The target was a bacterial metal dependent phosphohydrolase.

Target sequence: MKPELSEKIDEYIKNMPSLPTSVAKVLEVCNNPQTSPADLNHVISLDPVLVGRVLKLINSAYYGLSSHVTNLVRAIIMLGINTVKNLALSTAVMGNLAGKKDPLGLDMEGFWRHSLCVGVAAKLLAKKRGIDPKLAEEYFTAGLLHDIGKIPLNTVLSKEYMLTLHEADMERISLHKGEEKTLGLDHCAAGAMVVKAWKLEGAVGDAIIFHHSSEAYAGNSVDVLYSVIAANRFASLGDIGFAGDRYPDKIEKSVWDALGITQEAFAELEPMVNSEIEKAKIFLKI

Starting minibinder sequence: MSKKEEAIEKFLELAERSKKRELILEFTAEFAKAKTKEEFIKVYNKYQGKIRNEEFRDIFHEFVDG

Structure prediction before any mutation:
Amino acid sequence: MKPELSEKIDEYIKNMPSLPTSVAKVLEVCNNPQTSPADLNHVISLDPVLVGRVLKLINSAYYGLSSHVTNLVRAIIMLGINTVKNLALSTAVMGNLAGKKDPLGLDMEGFWRHSLCVGVAAKLLAKKRGIDPKLAEEYFTAGLLHDIGKIPLNTVLSKEYMLTLHEADMERISLHKGEEKTLGLDHCAAGAMVVKAWKLEGAVGDAIIFHHSSEAYAGNSVDVLYSVIAANRFASLGDIGFAGDRYPDKIEKSVWDALGITQEAFAELEPMVNSEIEKAKIFLKI
Amino acid sequence: MSKKEEAIEKFLELAERSKKRELILEFTAEFAKAKTKEEFIKVYNKYQGKIRNEEFRDIFHEFVDG
């Protein structure tokens, strides 16, 4: 690791705006499996902006509710607490992890479109594999947030990251290998710093840290992690968005075996993924 | 003919043969306005994920690195 670059990233992470108290409490509630619907409603309601965003997403075509929902308690009853928790988590993180407005490296519009595609694809795969729809939202959130370690790199090391992208493209290597080569760390390592600073525990944090090192993963969320890994390659090979990875790594056979699906069978989901992404684009407008 | 003008000609010729014609033309217009290596790379990075064409990549890297 290059000491000067690592120090800049550490300083950025330490000086990231303190999360508003309301957002920090939302993250804490999302980490607690024993949270009641009343606890979740109370915590989200401390932040009127977050309430508005969460309700707007809940009422979108992506969730397809038959009637308009005006309060979070009813949303929890209709969609289940895990769905509303994950939606609040994704909204809070996206709202508070701002990238540089005009970075030299990654275009942030393309980055978030890629991230959305990974979330949609991971959730759609989970549903096709028989995961309860009310439990599938964690797959969406993990996919949506898996690449957030690129944001500090693209913000603090913007010029260096521009050259990293150039190097990876020129060498035809995966982006995380180019990051390691040129910066001395990859976006999973930078992501681990964000996960630690914001206490992004569970499957979401694990996806951020381990999506390029699944062989080192010994936690409890293998199915979510592997779904994100497969969805990430699918999204990286498509053109919905771009997060800097023109030449993504091949996926280990053990990942496909564990998911019980082939790469070809996953690729057949493309029309469904495209249809769902059109509904999910509301996430990028808020 | 300058190296930049030669690259522009190659991009325009590629655009005429590509399903991504409009994107390549849009890139070429921004490429023509760029003046520094940093600016060329920034423009390229904006479009590389949308165009995803090996000939497009090769034309650019020949100009910037070759």

All structures and effects on binding described here were computed, with each outcome judged from a model's assessment of the predicted interface rather than from a measurement.

The first step, Ile8Leu + Phe60Tyr, raised predicted affinity. On the binder's helix 4, Phe60 had only grazed the target's His166, whereas tyrosine packed against it and added a hydrogen bond. The binder's Val64 also settled onto that histidine. Position 8, in helix 1, made no lasting target contact before or after, so the tyrosine was the likelier contributor, though it was not tested alone. Both mutations entered the working design.

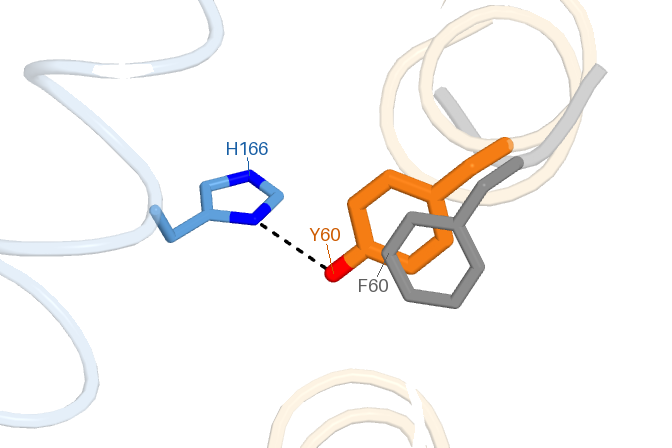
Phe60Tyr beside the target's His166, with the old side chain in gray, the new one in orange and target residues in blue. Dashes in these pictures mark polar contacts in a single prediction; the text counts only contacts that most of the models share.

With Ile41Thr + Arg52Gln, predicted affinity fell sharply. Threonine in helix 3 kept isoleucine's packing on the target's Met162 and His166. Arg52, in a binder loop, had hydrogen-bonded to the backbone of the target's Ser236 and Gly238, and the shorter glutamine engaged Asp239 and the Gly241 backbone instead. The binder's Glu54 also lost its salt bridge to the target's Arg246. The pair was dropped.

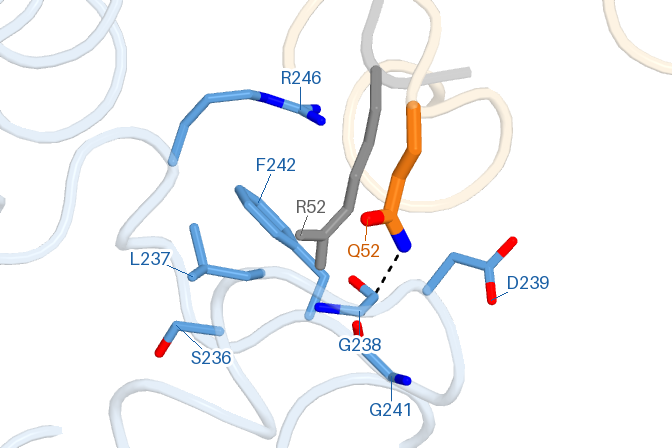
Arg52Gln with the target's Ser236, Gly238, Asp239 and Gly241.

Gln48Leu + His61Tyr ranked higher and was carried forward. Leucine in helix 3 kept glutamine's packing on the target's Asp169 and Phe242 and extended it to Arg246, while the binder's Ile51 gained a backbone hydrogen bond to that arginine. In helix 4, Tyr61 retained the histidine's contact with the target's Met170 but gave up His166 and a hydrogen bond to Asp169. Better nonpolar packing may have outweighed the polar losses.

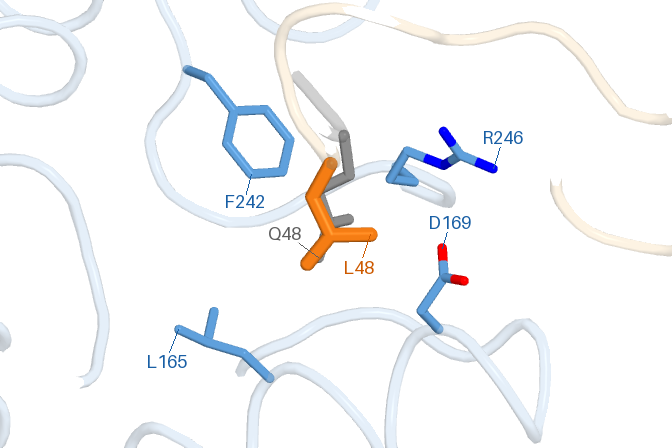
Gln48Leu among the target's Leu165, Asp169, Phe242 and Arg246.

Arg52Asn + Glu54Trp was predicted to destabilize the complex greatly and was discarded. Asparagine traded the arginine's hydrogen bonds to the target backbone at Ser236, Gly238 and Gly241 for bonds to Asp239 and Arg246. Glu54, on helix 4, had formed a salt bridge with the target's Arg172 and a hydrogen bond with Tyr247. The bulky, uncharged tryptophan found no steady partner.

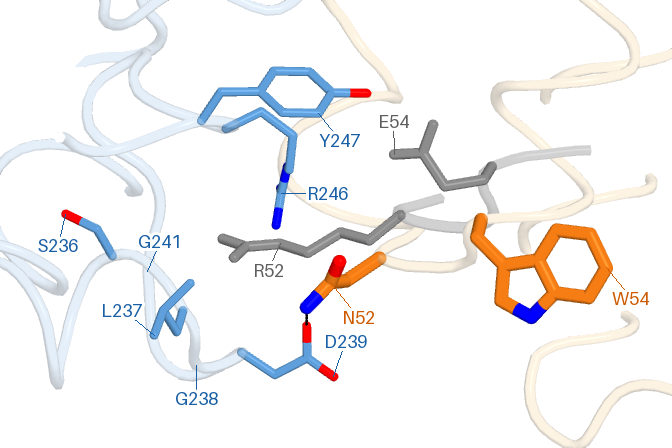
Arg52Asn + Glu54Trp near the target's Ser236 to Asp239, Gly241, Arg246 and Tyr247.

Predicted affinity was much lower for Arg57Ile + Val64Pro, both in helix 4, and neither was kept. Despite the nearby positive charge, Arg57 had packed on the target's Arg172 and Met170 and hydrogen-bonded to the Met170 backbone. Isoleucine, which has no side-chain donor, only leaned on the target's Arg246. Proline removed a marginal contact with Met170 and may also have disturbed the helix.

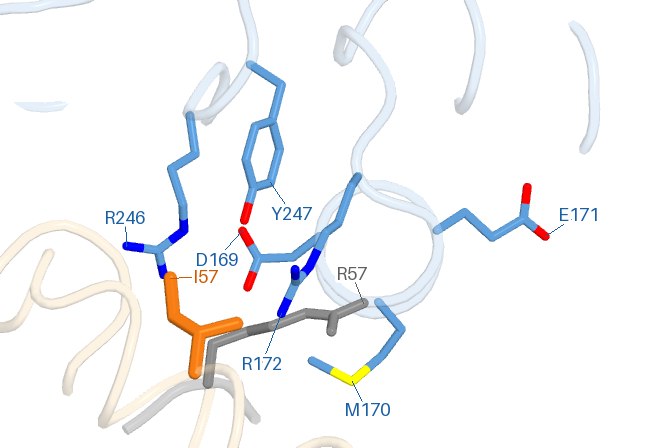
Arg57Ile with the target's Met170, Arg172 and Arg246.

Tyr44Ile + Ile51Val, both in helix 3, ranked far below the working design. Tyr44 had hydrogen-bonded to the target's Asp169 and lain against Asp169 and Met170. Isoleucine, lacking the ring and hydroxyl, merely brushed His166. Val51 no longer made the backbone hydrogen bond to the target's Arg246. Both mutations were set aside.

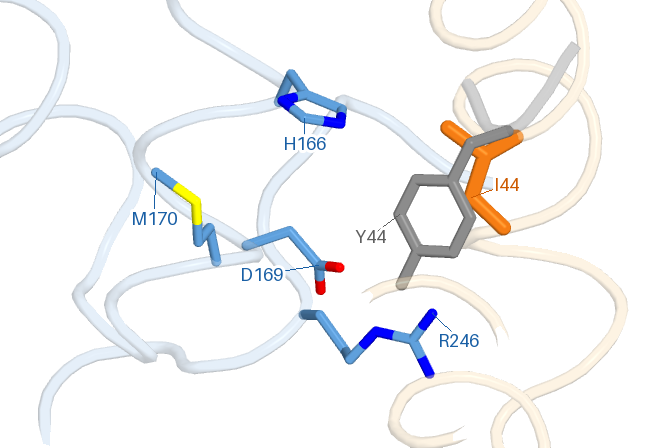
Tyr44Ile beside the target's His166, Asp169 and Met170.

The step Ile51Pro + Glu54Asp brought a large fall in predicted affinity and was not retained. Pro51 lost contact with the target, including the bond to Arg246. Aspartate preserved the salt bridge with the target's Arg172 but, one carbon shorter than glutamate, no longer engaged Tyr247. Proline may also have displaced the neighboring Arg52, which let go of the target's Gly241.

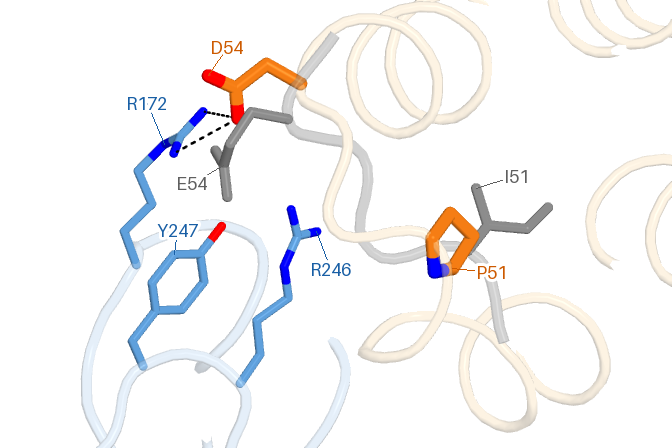
Ile51Pro + Glu54Asp facing the target's Arg172, Arg246 and Tyr247.

For Glu38Asp + Arg52His, predicted affinity was lower, and the working design stood. Asp38 in helix 3 reproduced glutamate's salt bridge to the target's Lys159 and its packing on Met162. His52 made only glancing contacts in place of arginine's hydrogen bonds to the target backbone, making it the more probable cause.

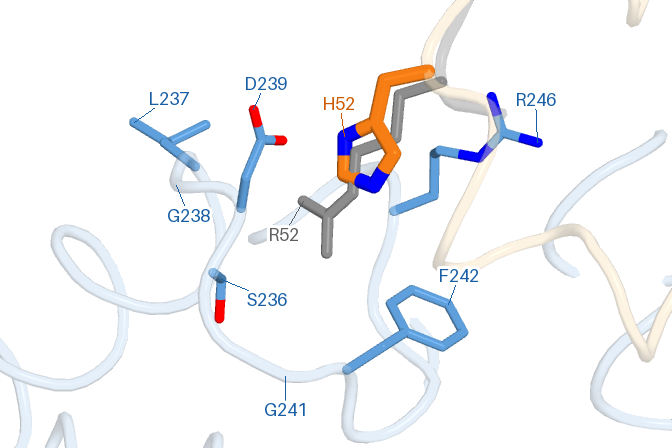
Arg52His near the target's Ser236, Gly238, Asp239, Gly241 and Arg246.

Gly49Pro + Arg52Ile was predicted to destabilize the complex severely. Proline in helix 3 turned a faint contact with the target's Phe242 into packing, though possibly at a cost to the helix. Ile52 could offer no side-chain hydrogen bonds to the target loop and scarcely reached Asp239. Neither mutation was adopted.

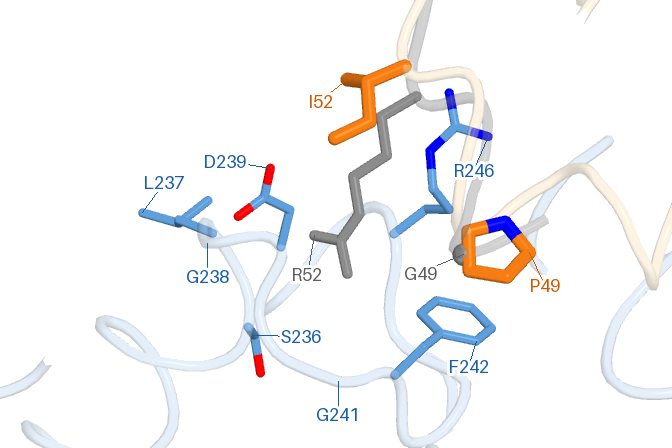
Gly49Pro + Arg52Ile with the target loop from Ser236 to Phe242.

Leu48His + Glu54Leu ranked much lower and was abandoned. His48 packed on the same target residues as leucine had, but Leu54 lost both Arg172 and Tyr247, as might be expected of a hydrocarbon replacing a carboxylate. The binder's Tyr44 also stopped packing on the target's Asp169 and Met170, so the damage was not purely local.

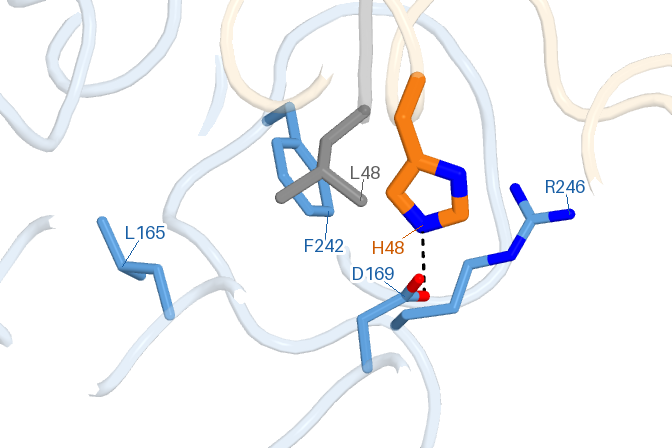
Leu48His among the target's Leu165, Asp169, Phe242 and Arg246.

Predicted affinity fell with Glu38Asn + Glu54Ser, which was not kept. Each mutation removed a negative charge facing a basic target residue. Asn38 still packed on the target's Met162 but lost the salt bridge to Lys159, and the small Ser54 made no stable contact. The binder's Arg57 picked up the target's Asp169 and Tyr247, apparently without compensating.

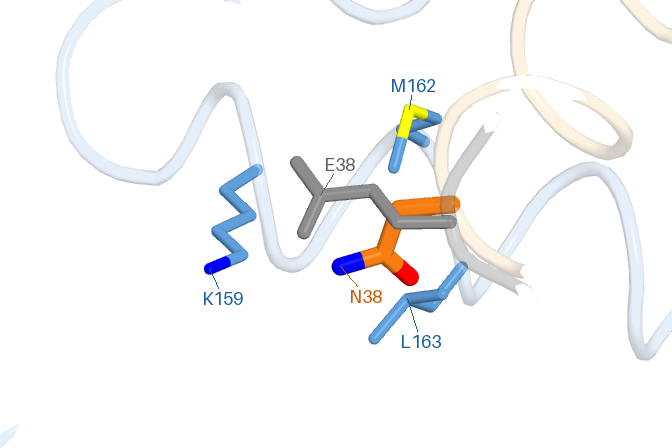
Glu38Asn beside the target's Lys159, Met162 and Leu163.

Glu54Asn + Asp58Glu, both on helix 4, ranked lower and left the working design unchanged. Glu58 maintained aspartate's salt bridge to the target's Arg172, while the shorter, neutral Asn54 held neither Arg172 nor Tyr247. With position 58 still doing its job, the decline most plausibly came from losing Glu54.

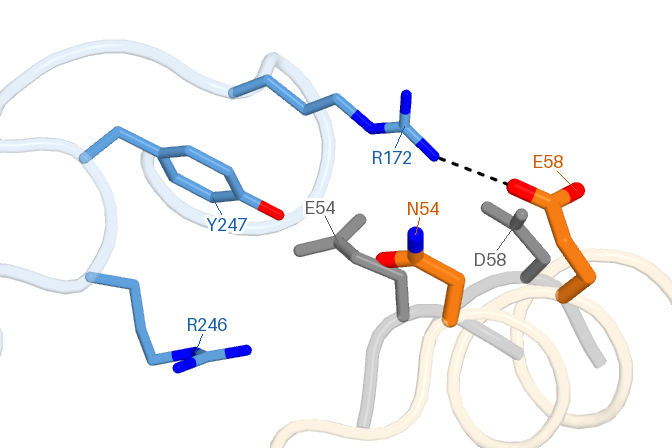
Glu54Asn + Asp58Glu facing the target's Arg172, Arg246 and Tyr247.

Gly49Tyr + Arg52Tyr gave far lower predicted affinity and was discarded. Tyr49 added packing on the target's Gly241 and Phe242. Tyr52 rested on the target's Arg246 and formed none of arginine's bonds to the loop backbone. Extra aromatic surface seemed a poor substitute for a long, flexible hydrogen-bond donor.

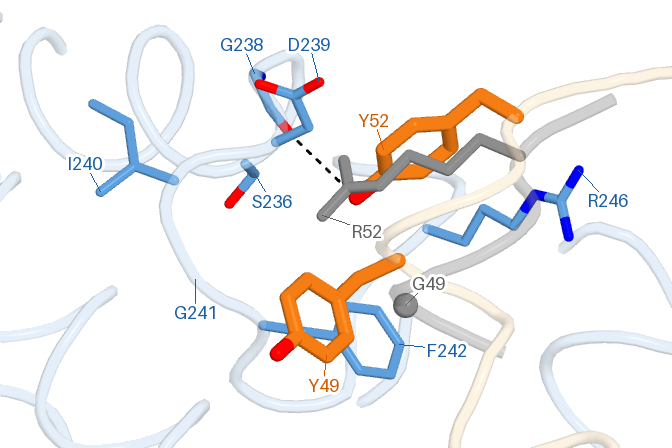
Gly49Tyr + Arg52Tyr near the target's Ser236, Gly238, Gly241, Phe242 and Arg246.

Asn45Val + Leu48Val, both in helix 3, was predicted to stabilize the complex and became part of the working design. Asn45 had hydrogen-bonded to the backbone of the target's Met162, whereas valine nestled among Gly105, Met162, Leu165 and His166, a largely nonpolar patch. Val48 kept only the target's Arg246, and the binder's Ile51 lost its bond to that residue. The binder's Ile41 and Lys42 gained packing on the target's Leu163 and Leu104, respectively, and its Lys20 regained a salt bridge to Asp239. The helix may have seated better, but the two valines' contributions could not be separated.

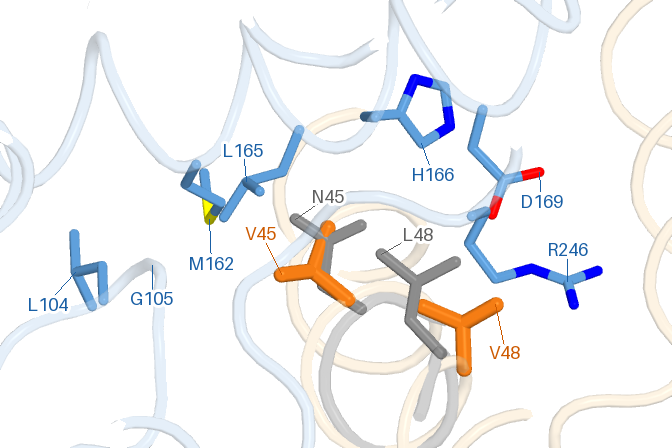
Asn45Val + Leu48Val with the target's Gly105, Met162, Leu165, His166 and Arg246.

Ile41Val + Asn53Ser left predicted affinity essentially unchanged and was not taken up. Val41 lost the target's Leu163 but stayed on Met162 and His166, suggesting that the extra contact mattered little. Position 53, in a binder loop, only skimmed the target's Arg246 with either side chain.

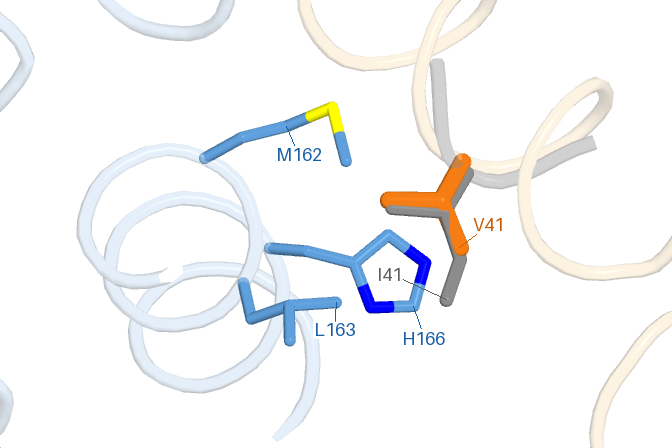
Ile41Val beside the target's Met162, Leu163 and His166.

The best design overall carried Ile8Leu + Asn45Val + Gln48Val + Phe60Tyr + His61Tyr. It ranked far higher than the start, and its interface was predicted with confidence.

Final sequence: MSKKEEALEKFLELAERSKKRELILEFTAEFAKAKTKEEFIKVYVKYVGKIRNEEFRDIYYEFVDG

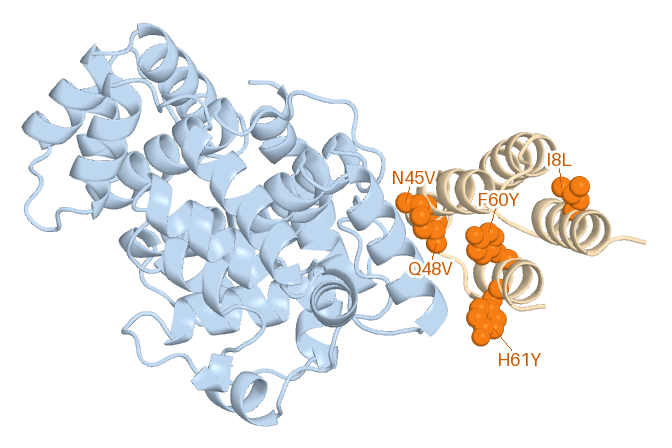
The final complex, with the target in pale blue, the binder in pale orange and side chains that differ from the start as orange spheres.

Against this target, the predictions favored nonpolar packing along the helix bearing Met162, Leu165, His166 and Met170. That meant isoleucine or valine at binder position 41, valine at 45, a compact aliphatic residue at 48 near the target's Arg246, and tyrosines at 44, 60 and 61. The tyrosines at 44 and 60 also hydrogen-bonded to the target's Asp169 and His166, respectively.

Beside that surface, the predictions favored long, charged binder side chains: Arg52 for the target backbone at Ser236, Gly238 and Gly241, Glu54 for Arg172, Arg246 and Tyr247, and Arg57 for Asp169 and Met170. Either acidic residue kept the salt bridges from binder positions 38 and 58 to the target's Lys159 and Arg172. Every design that replaced the binder's Tyr44, Ile51, Arg52, Glu54 or Arg57, or introduced proline at 49, 51 or 64, ranked lower. Mutations always came in pairs, so the case for avoiding these changes was strongest at positions 52 and 54, where varied replacements repeatedly accompanied lower predicted affinity.